The target was an NAD(P)-dependent oxidoreductase from Pseudomonadota.

Target sequence: DLDSAMQRGIPVFNAPFSNTRSVAELVLGEAILLLRRIPEKNLRVLQGHWDKTAAGAFEARGKTLGIVGYGNIGSQISTLAEALGMRVVFHDVEAKLPLGNARAATSMAELLEQADVVTLHVPGGKSTENIIDAAALSRMKRGAILINASRGGVVDIPALHAALTSGHIAGAALDVFPTEPKSADEPLNSPLLGLPNVILTPHIGGSTQESQEN

Starting minibinder sequence: GDDDDDDDDEESEEERRRRRERTDASLNEAARIFAERAKKGLDPAEIQFIKALIPMAAFNGNDRAVAMLAEILQ

This is the structural model for those sequences.
Amino acid sequence: DLDSAMQRGIPVFNAPFSNTRSVAELVLGEAILLLRRIPEKNLRVLQGHWDKTAAGAFEARGKTLGIVGYGNIGSQISTLAEALGMRVVFHDVEAKLPLGNARAATSMAELLEQADVVTLHVPGGKSTENIIDAAALSRMKRGAILINASRGGVVDIPALHAALTSGHIAGAALDVFPTEPKSADEPLNSPLLGLPNVILTPHIGGSTQESQEN
Amino acid sequence: GDDDDDDDDEESEEERRRRRERTDASLNEAARIFAERAKKGLDPAEIQFIKALIPMAAFNGNDRAVAMLAEILQ
């Protein structure tokens, strides 16, 4: 919510430090870290293990990024991901102009089947509740990565837990949760805690000094 | 972007039933997807995911999905 009660989404000139950029940077950084399995490798070193295997570690270059929701944040990610050498496929319920070489998928199912990394940028609400469910996760490519920095109700957490522990989904980053702690001292209660190659952050996609100064 | 909050902490009985029905539909669809993939062979991670989906289907009372998923593993 970054922006005022007036019709911000229509004729608004965006400042260079908008919340949009902060979220886009977080998503791209997490995609790189998860493809390289950095959360797992970092934990292994902290536990006294020197695991140098390249198994399961990939460059972002040449991979397909699937963007569900092609609004302000999704379109910015699209441009940045192409600069990393990724291919971009997106899906939005509204017709959207593809940027650069991005392609509009014919359906969310097609997007899920093609993407190596899926990132979610859809609004909350009944229409988007659990749109990433057991069926969606089953459609995703083996070893795909899921990133959710949009709304907590969009992903079926028990289904994602099953997909991660089985290895079908290689990693995930979640910045939002169906039930979030109400204070800094309340711990997150989630089955995703402690899973390797999973990044959990406390709803900080827009929490940068640049975003706060705008 | 639309950043509306989605706060359903106090879910009604009708909403809970609808969510369970969506979960059932999703588990049935997942079972159909894996049944089709099994014709070409499943890899170990897919097999483990199917195994993890069975107790979820059972908890939800979805006997059809349980049977479909179990048959795939035979």
């Amino acid at each position: 919510d970054l922006d005022s009660a007036m019709q911000r989404g229509i004729p608004v000139f965006n400042a260079p430090f908008s919340n949009t950029r902060s979220v886009a940077e977080l998503v791209l950084g997490e995609a790189i870290l998860l493809l390289r399995r950095i959360p797992e490798k970092n934990l292994r070193v902290l536990q006294g293990h020197w695991d140098k295997t390249a198994a399961g570690a990939f460059e972002a270059r040449g991979k397909t990024l699937g963007i569900v929701g092609y609004g302000n944040i999704g379109s910015q990610i699209s441009t940045l991901a192409e600069a990393l050498g990724m291919r971009v496929v997106f899906h939005d319920v509204e017709a959207k102009l593809p940027l650069g070489n991005a392609r509009a998928a014919t359906s969310m199912a097609e997007l899920l089947e093609q993407a190596d990394v899926v990132t979610l940028h859809v609004p909350g609400g009944k229409s988007t509740e659990n749109i990433i469910d057991a069926a969606a996760l089953s459609r995703m490519k083996r070893g795909a990565i899921l990133i959710n920095a949009s709304r907590g109700g969009v992903v079926d957490i028990p289904a994602l837990h099953a997909a991660l522990t089985s290895g079908h989904i290689a990693g995930a980053a979640l910045d939002v949760f169906p039930t979030e702690p109400k204070s800094a001292d309340e711990p997150l209660n989630s089955p995703l805690l402690g899973l390797p190659n999973v990044i959990l952050t406390p709803h900080i996609g827009g929490s940068t000094q640049e975003s706060q100064e705008n | 972007g639309d950043d509306d909050d989605d706060d359903d902490d106090e879910e009604s009985e009708e909403e809970r039933r609808r969510r369970r029905e969506r979960t059932d539909a999703s588990l049935n669809e997942a079972a159909r997807i894996f049944a089709e993939r099994a014709k070409k062979g499943l890899d170990p991670a897919e097999i483990q995911f199917i195994k993890a989906l069975i107790p979820m289907a059972a908890f939800n009372g979805n006997d059809r999905a349980v049977a479909m998923l179990a048959e795939i593993l035979q």

All structures and binding changes described here were predicted by a computational model, and none was measured.

The first variant, with asparagine in place of the binder's Asp4 and glutamate in place of its Phe49, was predicted to behave as a severely compromised binder. No reliable pose emerged. Asp4, in helix 1, had made no steady contact, whereas Phe49, in helix 3, had packed against the target's Leu137, Ser138, Ala162, Ala163 and His168. A charge in this largely nonpolar patch was the likelier cause, although the substitutions were not separated. The starting design remained the template.

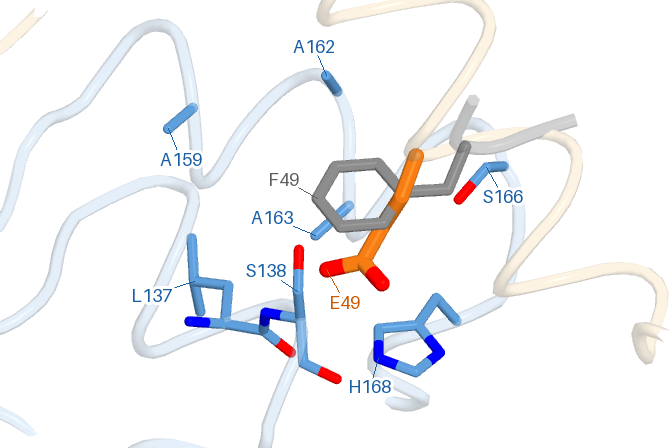
Glutamate in place of Phe49 (new side chain orange, old gray), overlaid on the earlier pose near target residues (blue) including Leu137, Ala162 and His168. Throughout, dashed lines are the polar contacts of just the one model drawn; the text follows the consensus of the predictions, so the two can differ.

With aspartate in place of Glu46, predicted binding went down. Both side chains only grazed the target's His168 from helix 3. Elsewhere, the binder's Phe49 gained contact with target Ser166, while its Arg37 lost a hydrogen bond to the backbone of target Arg139. Shortening the acid may have disturbed the neighboring fit, and the template was kept.

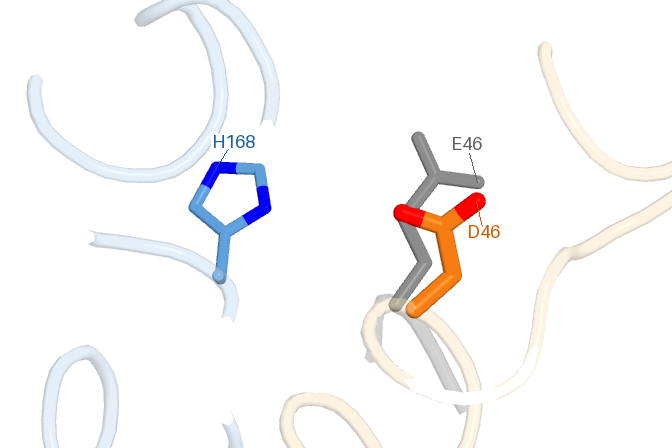
Aspartate in place of Glu46, beside target His168.

Serine in place of Asn62 appeared to help predicted binding, and this variant became the template. Neither residue at this loop position held a steady contact with the target, and the binder's Ala30 and Ile33 lost packing against target Ala134 and Ala135, respectively. The contacts did not explain the gain.

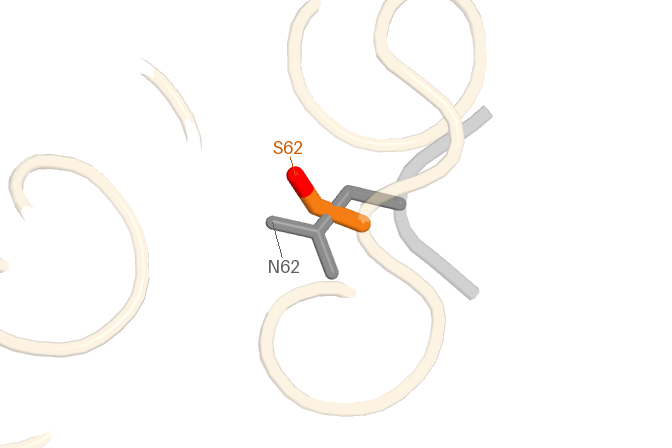
Serine in place of Asn62, with no target residue close enough to be drawn.

The calculations indicated that leucine in place of both Glu15 and Ala45 strongly disfavored complex formation. The model could not place the variant with confidence, and it was dropped. Glu15, in helix 2, had formed a salt bridge with the target's Lys126, and Ala45, in helix 3, had rested against its Gly167. Loss of the charge pair, crowding against the target backbone, or both could have been responsible.

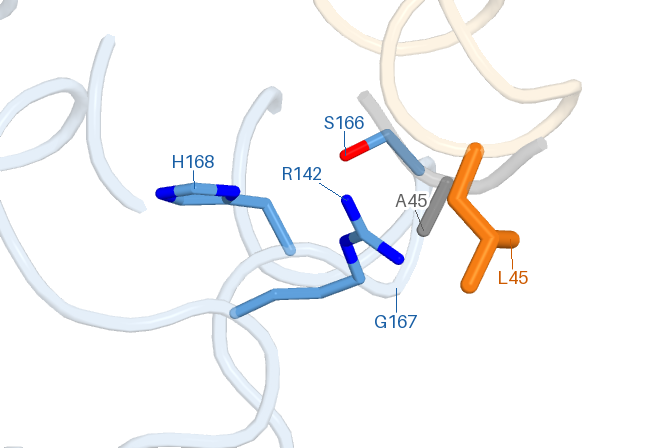
Leucine in place of Ala45, near target Arg142, Ser166, Gly167 and His168.

With proline in place of Glu15 and leucine in place of Arg22, modelled binding was far weaker than for the template, which was retained. These helix 2 positions lost their salt bridges to the target's Lys126 and Glu129, respectively, and the pose shifted. Neither replacement could pair with a charge, and proline may also have distorted the helix.

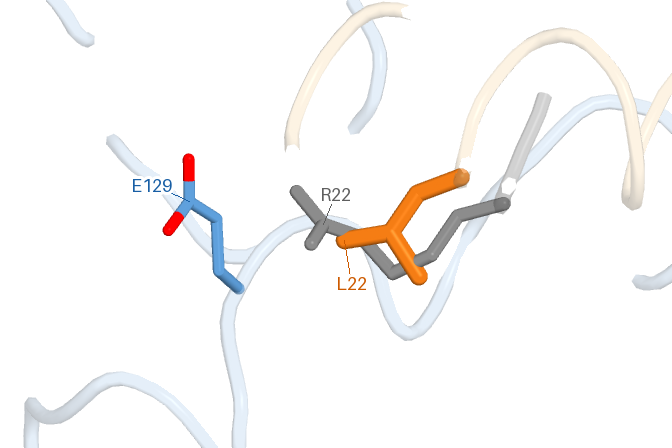
Leucine in place of Arg22, beside target Glu129.

Aspartate in place of Glu46, tested again on the template containing Ser62, moved predicted binding downward and was not kept. Contact with the target's His168 remained marginal, and the binder's Arg37 again lost its hydrogen bond to the backbone of target Arg139. The recurrence suggested that side-chain length at position 46 indirectly supported that bond.

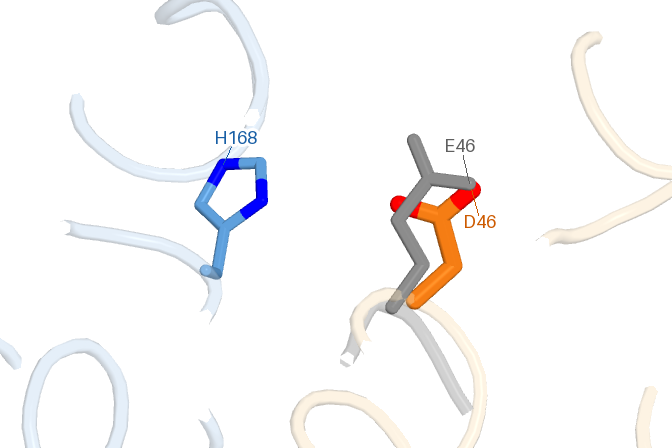
Aspartate in place of Glu46, with target His168.

The variant with valine in place of Ile33 and alanine in place of Phe49 behaved in the model as a much poorer binder. It yielded no dependable pose and was set aside. Ile33, in helix 2, had packed on the target's Ser138 and Arg139, next to the patch covered by Phe49. Both substitutions removed nonpolar bulk and probably left the interface underfilled, although their shares could not be assigned.

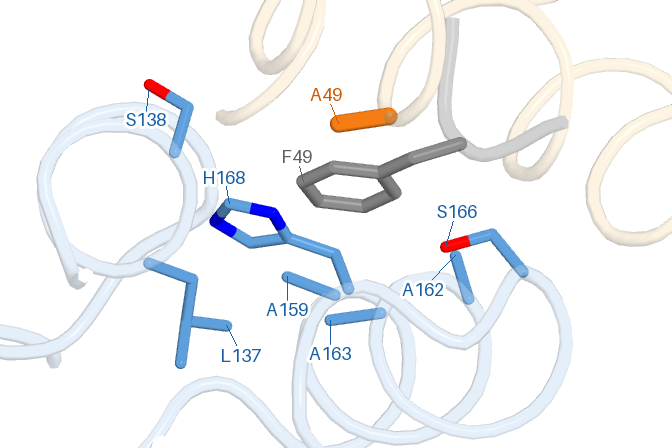
Alanine in place of Phe49, facing target residues including Leu137, Ser138, Ala162 and Ala163.

With leucine in place of Ala30, predicted binding fell sharply. In the template, this helix 2 alanine lay just within reach of the target's Ala134, Ala135 and Ser138, whereas the variant had no credible pose and was discarded. The light contact apparently did not signal spare room, and leucine probably held the helix away from the target.

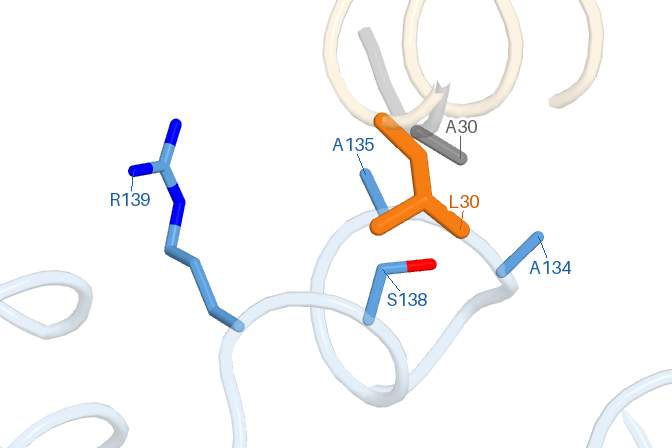
Leucine in place of Ala30, overlaid on the earlier pose near target Ala134, Ala135, Ser138 and Arg139.

Arginine in place of Thr23, combined with serine in place of Asp43, appeared to improve computed binding, and both were carried into the template. In helix 2, Thr23 had lacked a steady contact, while Arg23 just reached the target's Asp156, possibly adding a weak electrostatic attraction. Loop residue 43 gave up its salt bridge with the target's Arg142 but still packed against it. That bridge thus seemed dispensable, though neither substitution could be credited alone.

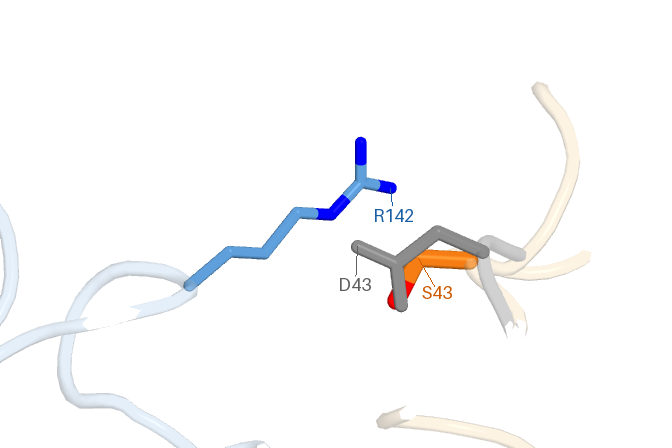
Serine in place of Asp43, beside target Arg142.

The calculations indicated that proline in place of Asp6, together with glutamate in place of Gln48, was about neutral toward complex formation. Position 6, in helix 1, had no steady contact before or after. In helix 3, glutamate packed on the target's Ser166 as the similarly sized glutamine had. The template was unchanged.

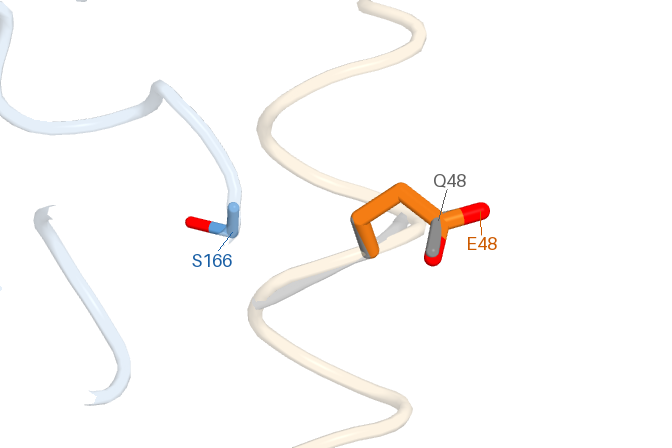
Glutamate in place of Gln48, against target Ser166.

With proline in place of Asp6 and alanine in place of Ser26, predicted binding was weaker than for the template, and neither was adopted. Position 6 again made no steady contact. Ser26, in helix 2, had hydrogen-bonded to the target's Asp133 and to the backbone of its Ala134 and Ala135. Alanine kept only the packing on Asp133, so the missing hydroxyl was the probable cause.

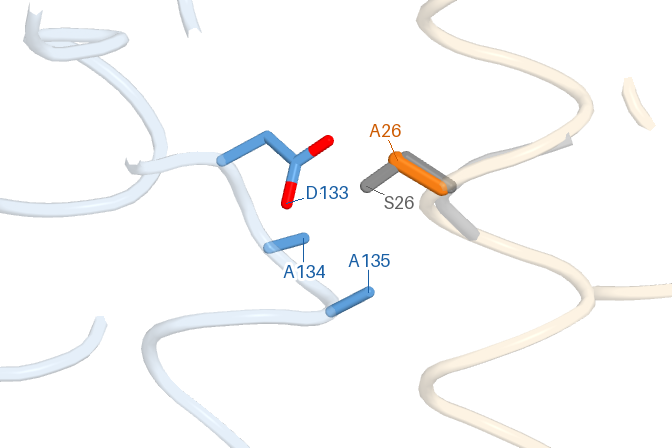
Alanine in place of Ser26, near target Asp133, Ala134 and Ala135.

According to the model, glutamate in place of Gln48 alone moved binding neither up nor down appreciably. Packing on the target's Ser166 persisted, suggesting that this contact accepted either an amide or an acid. The template kept glutamine.

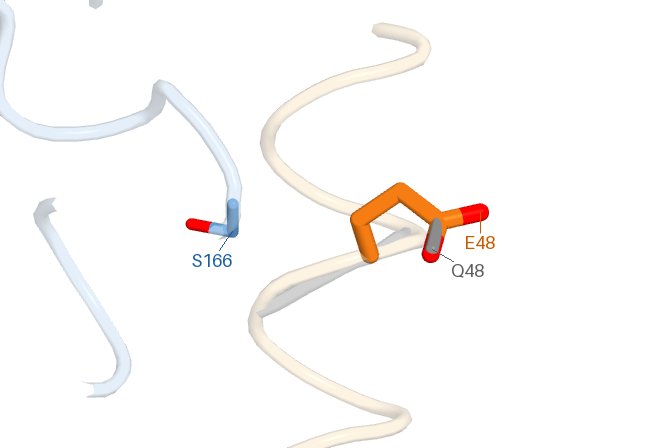
Glutamate in place of Gln48, with target Ser166.

The variant with asparagine in place of Phe49 was predicted to be a greatly impaired binder and was not retained. Asparagine touched the target's Ser166 and His168 but lost the ring's packing on Leu137, Ser138, Ala162 and Ala163. This single substitution showed the importance of the position, where a small amide presumably could not fill the nonpolar patch.

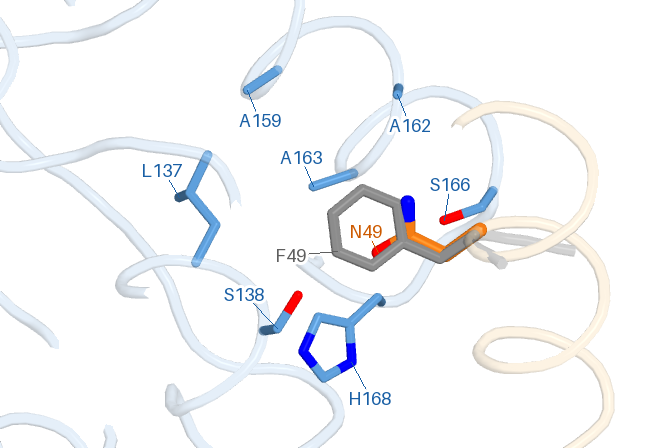
Asparagine in place of Phe49, among target residues including Leu137, Ala162, Ser166 and His168.

With tyrosine in place of Asp7 and glutamine in place of Phe34, computed binding dropped steeply. No trustworthy pose was obtained, and the template stood. Asp7, in helix 1, had no steady contact, while Phe34, in helix 2, had packed on the target's Ser138. Losing that ring may have weakened the interface or the binder's own helix packing, but an effect of the tyrosine could not be excluded.

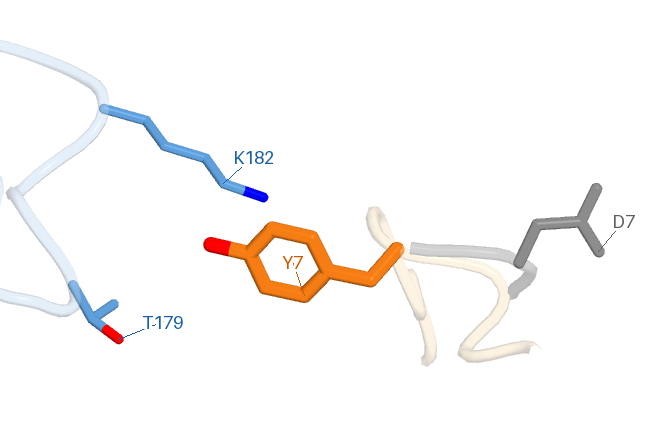
Tyrosine in place of Asp7, overlaid on the earlier pose near target Thr179 and Lys182.

Asparagine in place of Ala52 appeared neutral for predicted binding and was not adopted. This helix 3 position kept its packing on the target's Ala162 and gained hydrogen bonds to that residue's backbone and to target Thr165. The binder's Phe49 also gained contact with target Ser166. The new bonds may only have repaid the cost of stripping water from the amide.

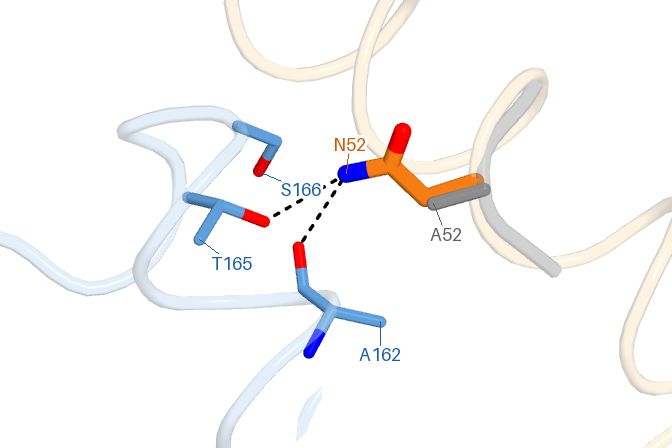
Asparagine in place of Ala52, near target Ala162, Thr165 and Ser166.

The calculations indicated that proline in place of Asp6, by itself, had little effect on complex formation, and the template kept aspartate. Neither residue engaged the target steadily. This supported attributing the earlier loss with Pro6 and Ala26 to removal of the serine hydroxyl.

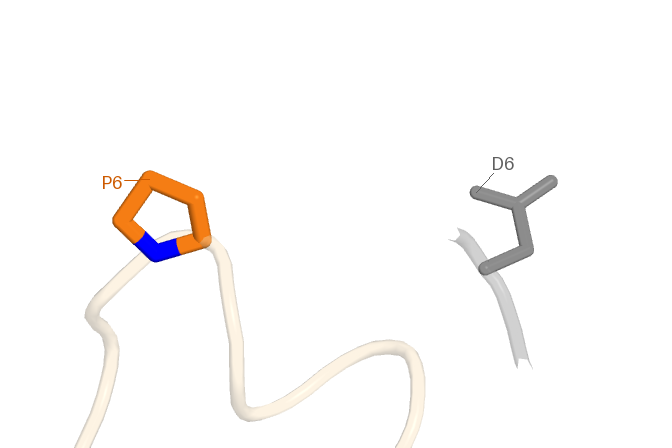
Proline in place of Asp6, with the old binder overlaid on the new pose and no target residue close enough to be drawn.

With glutamate in place of Gln48 and asparagine in place of Ala52, modelled binding was about the same as for the template, which was retained. Glu48 packed on the target's Ser166, and Asn52 again hydrogen-bonded to target Thr165 and the Ala162 backbone. The individually neutral substitutions showed no sign of cooperating.

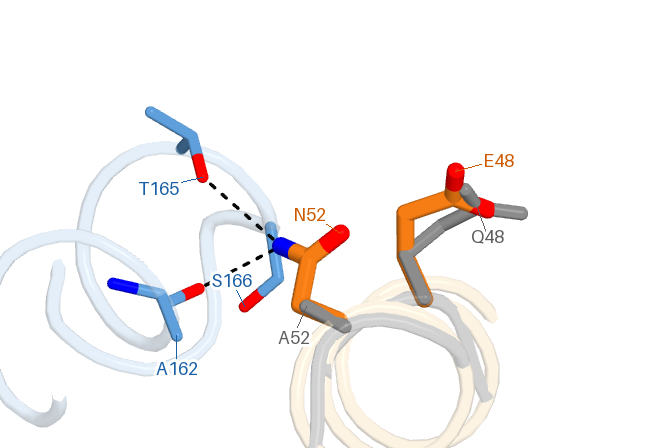
Glutamate in place of Gln48 and asparagine in place of Ala52, near target Ala162, Thr165 and Ser166.

Threonine in place of Phe49 moved predicted binding far downward, left no well-defined pose and was not kept. Like glutamate, alanine and asparagine, threonine lacked the broad nonpolar face that had probably allowed phenylalanine to span the target's Leu137, Ala162 and Ala163.

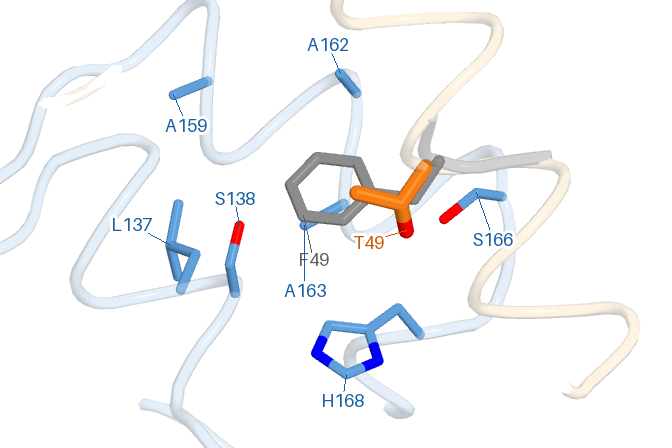
Threonine in place of Phe49, overlaid on the earlier pose near target residues including Leu137, Ala162 and Ala163.

The best design overall carried Arg23, Ser43 and Ser62. It was predicted to bind better than the starting design, through a confidently modelled interface.

Final sequence: GDDDDDDDDEESEEERRRRRERRDASLNEAARIFAERAKKGLSPAEIQFIKALIPMAAFNGSDRAVAMLAEILQ

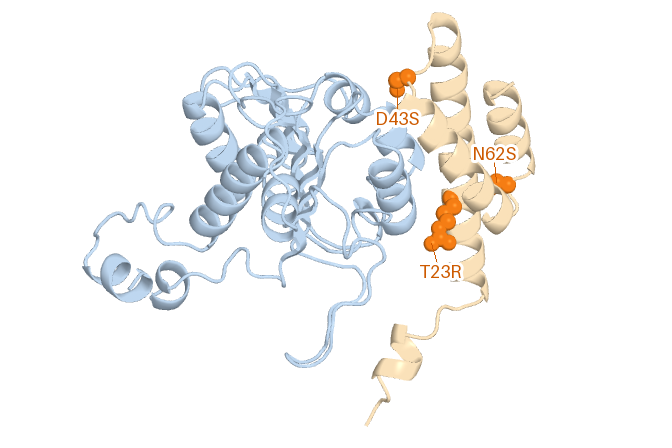
The final complex, with the target pale blue, the binder pale orange and side chains that differ from the start as orange spheres.

The predictions favored an interface carried by binder helices 2 and 3, with a large nonpolar side chain at position 49 covering the target's Leu137, Ser138, Ala162, Ala163 and His168. They also favored a small residue at position 30 against target Ala134, and a hydroxyl at position 26 for target Asp133 and the adjoining backbone. Ile33, Phe34 and Ala45 seemed worth preserving, although each was altered only alongside another substitution.

Around this core, the best design paired its Arg22 with target Glu129 and its Glu29 with target Arg139, while its Arg37 hydrogen-bonded to the backbone of target Ser138 and Arg139. Target Arg142 was held by the binder's Ser43, its Gly41 backbone and a salt bridge from its Glu46. Positions 6, 48 and 52 tolerated the substitutions tested, without predicted benefit. The predictions argued against small or polar residues at position 49, added bulk at 30, loss of the hydroxyl at 26 and a shorter acid at 46.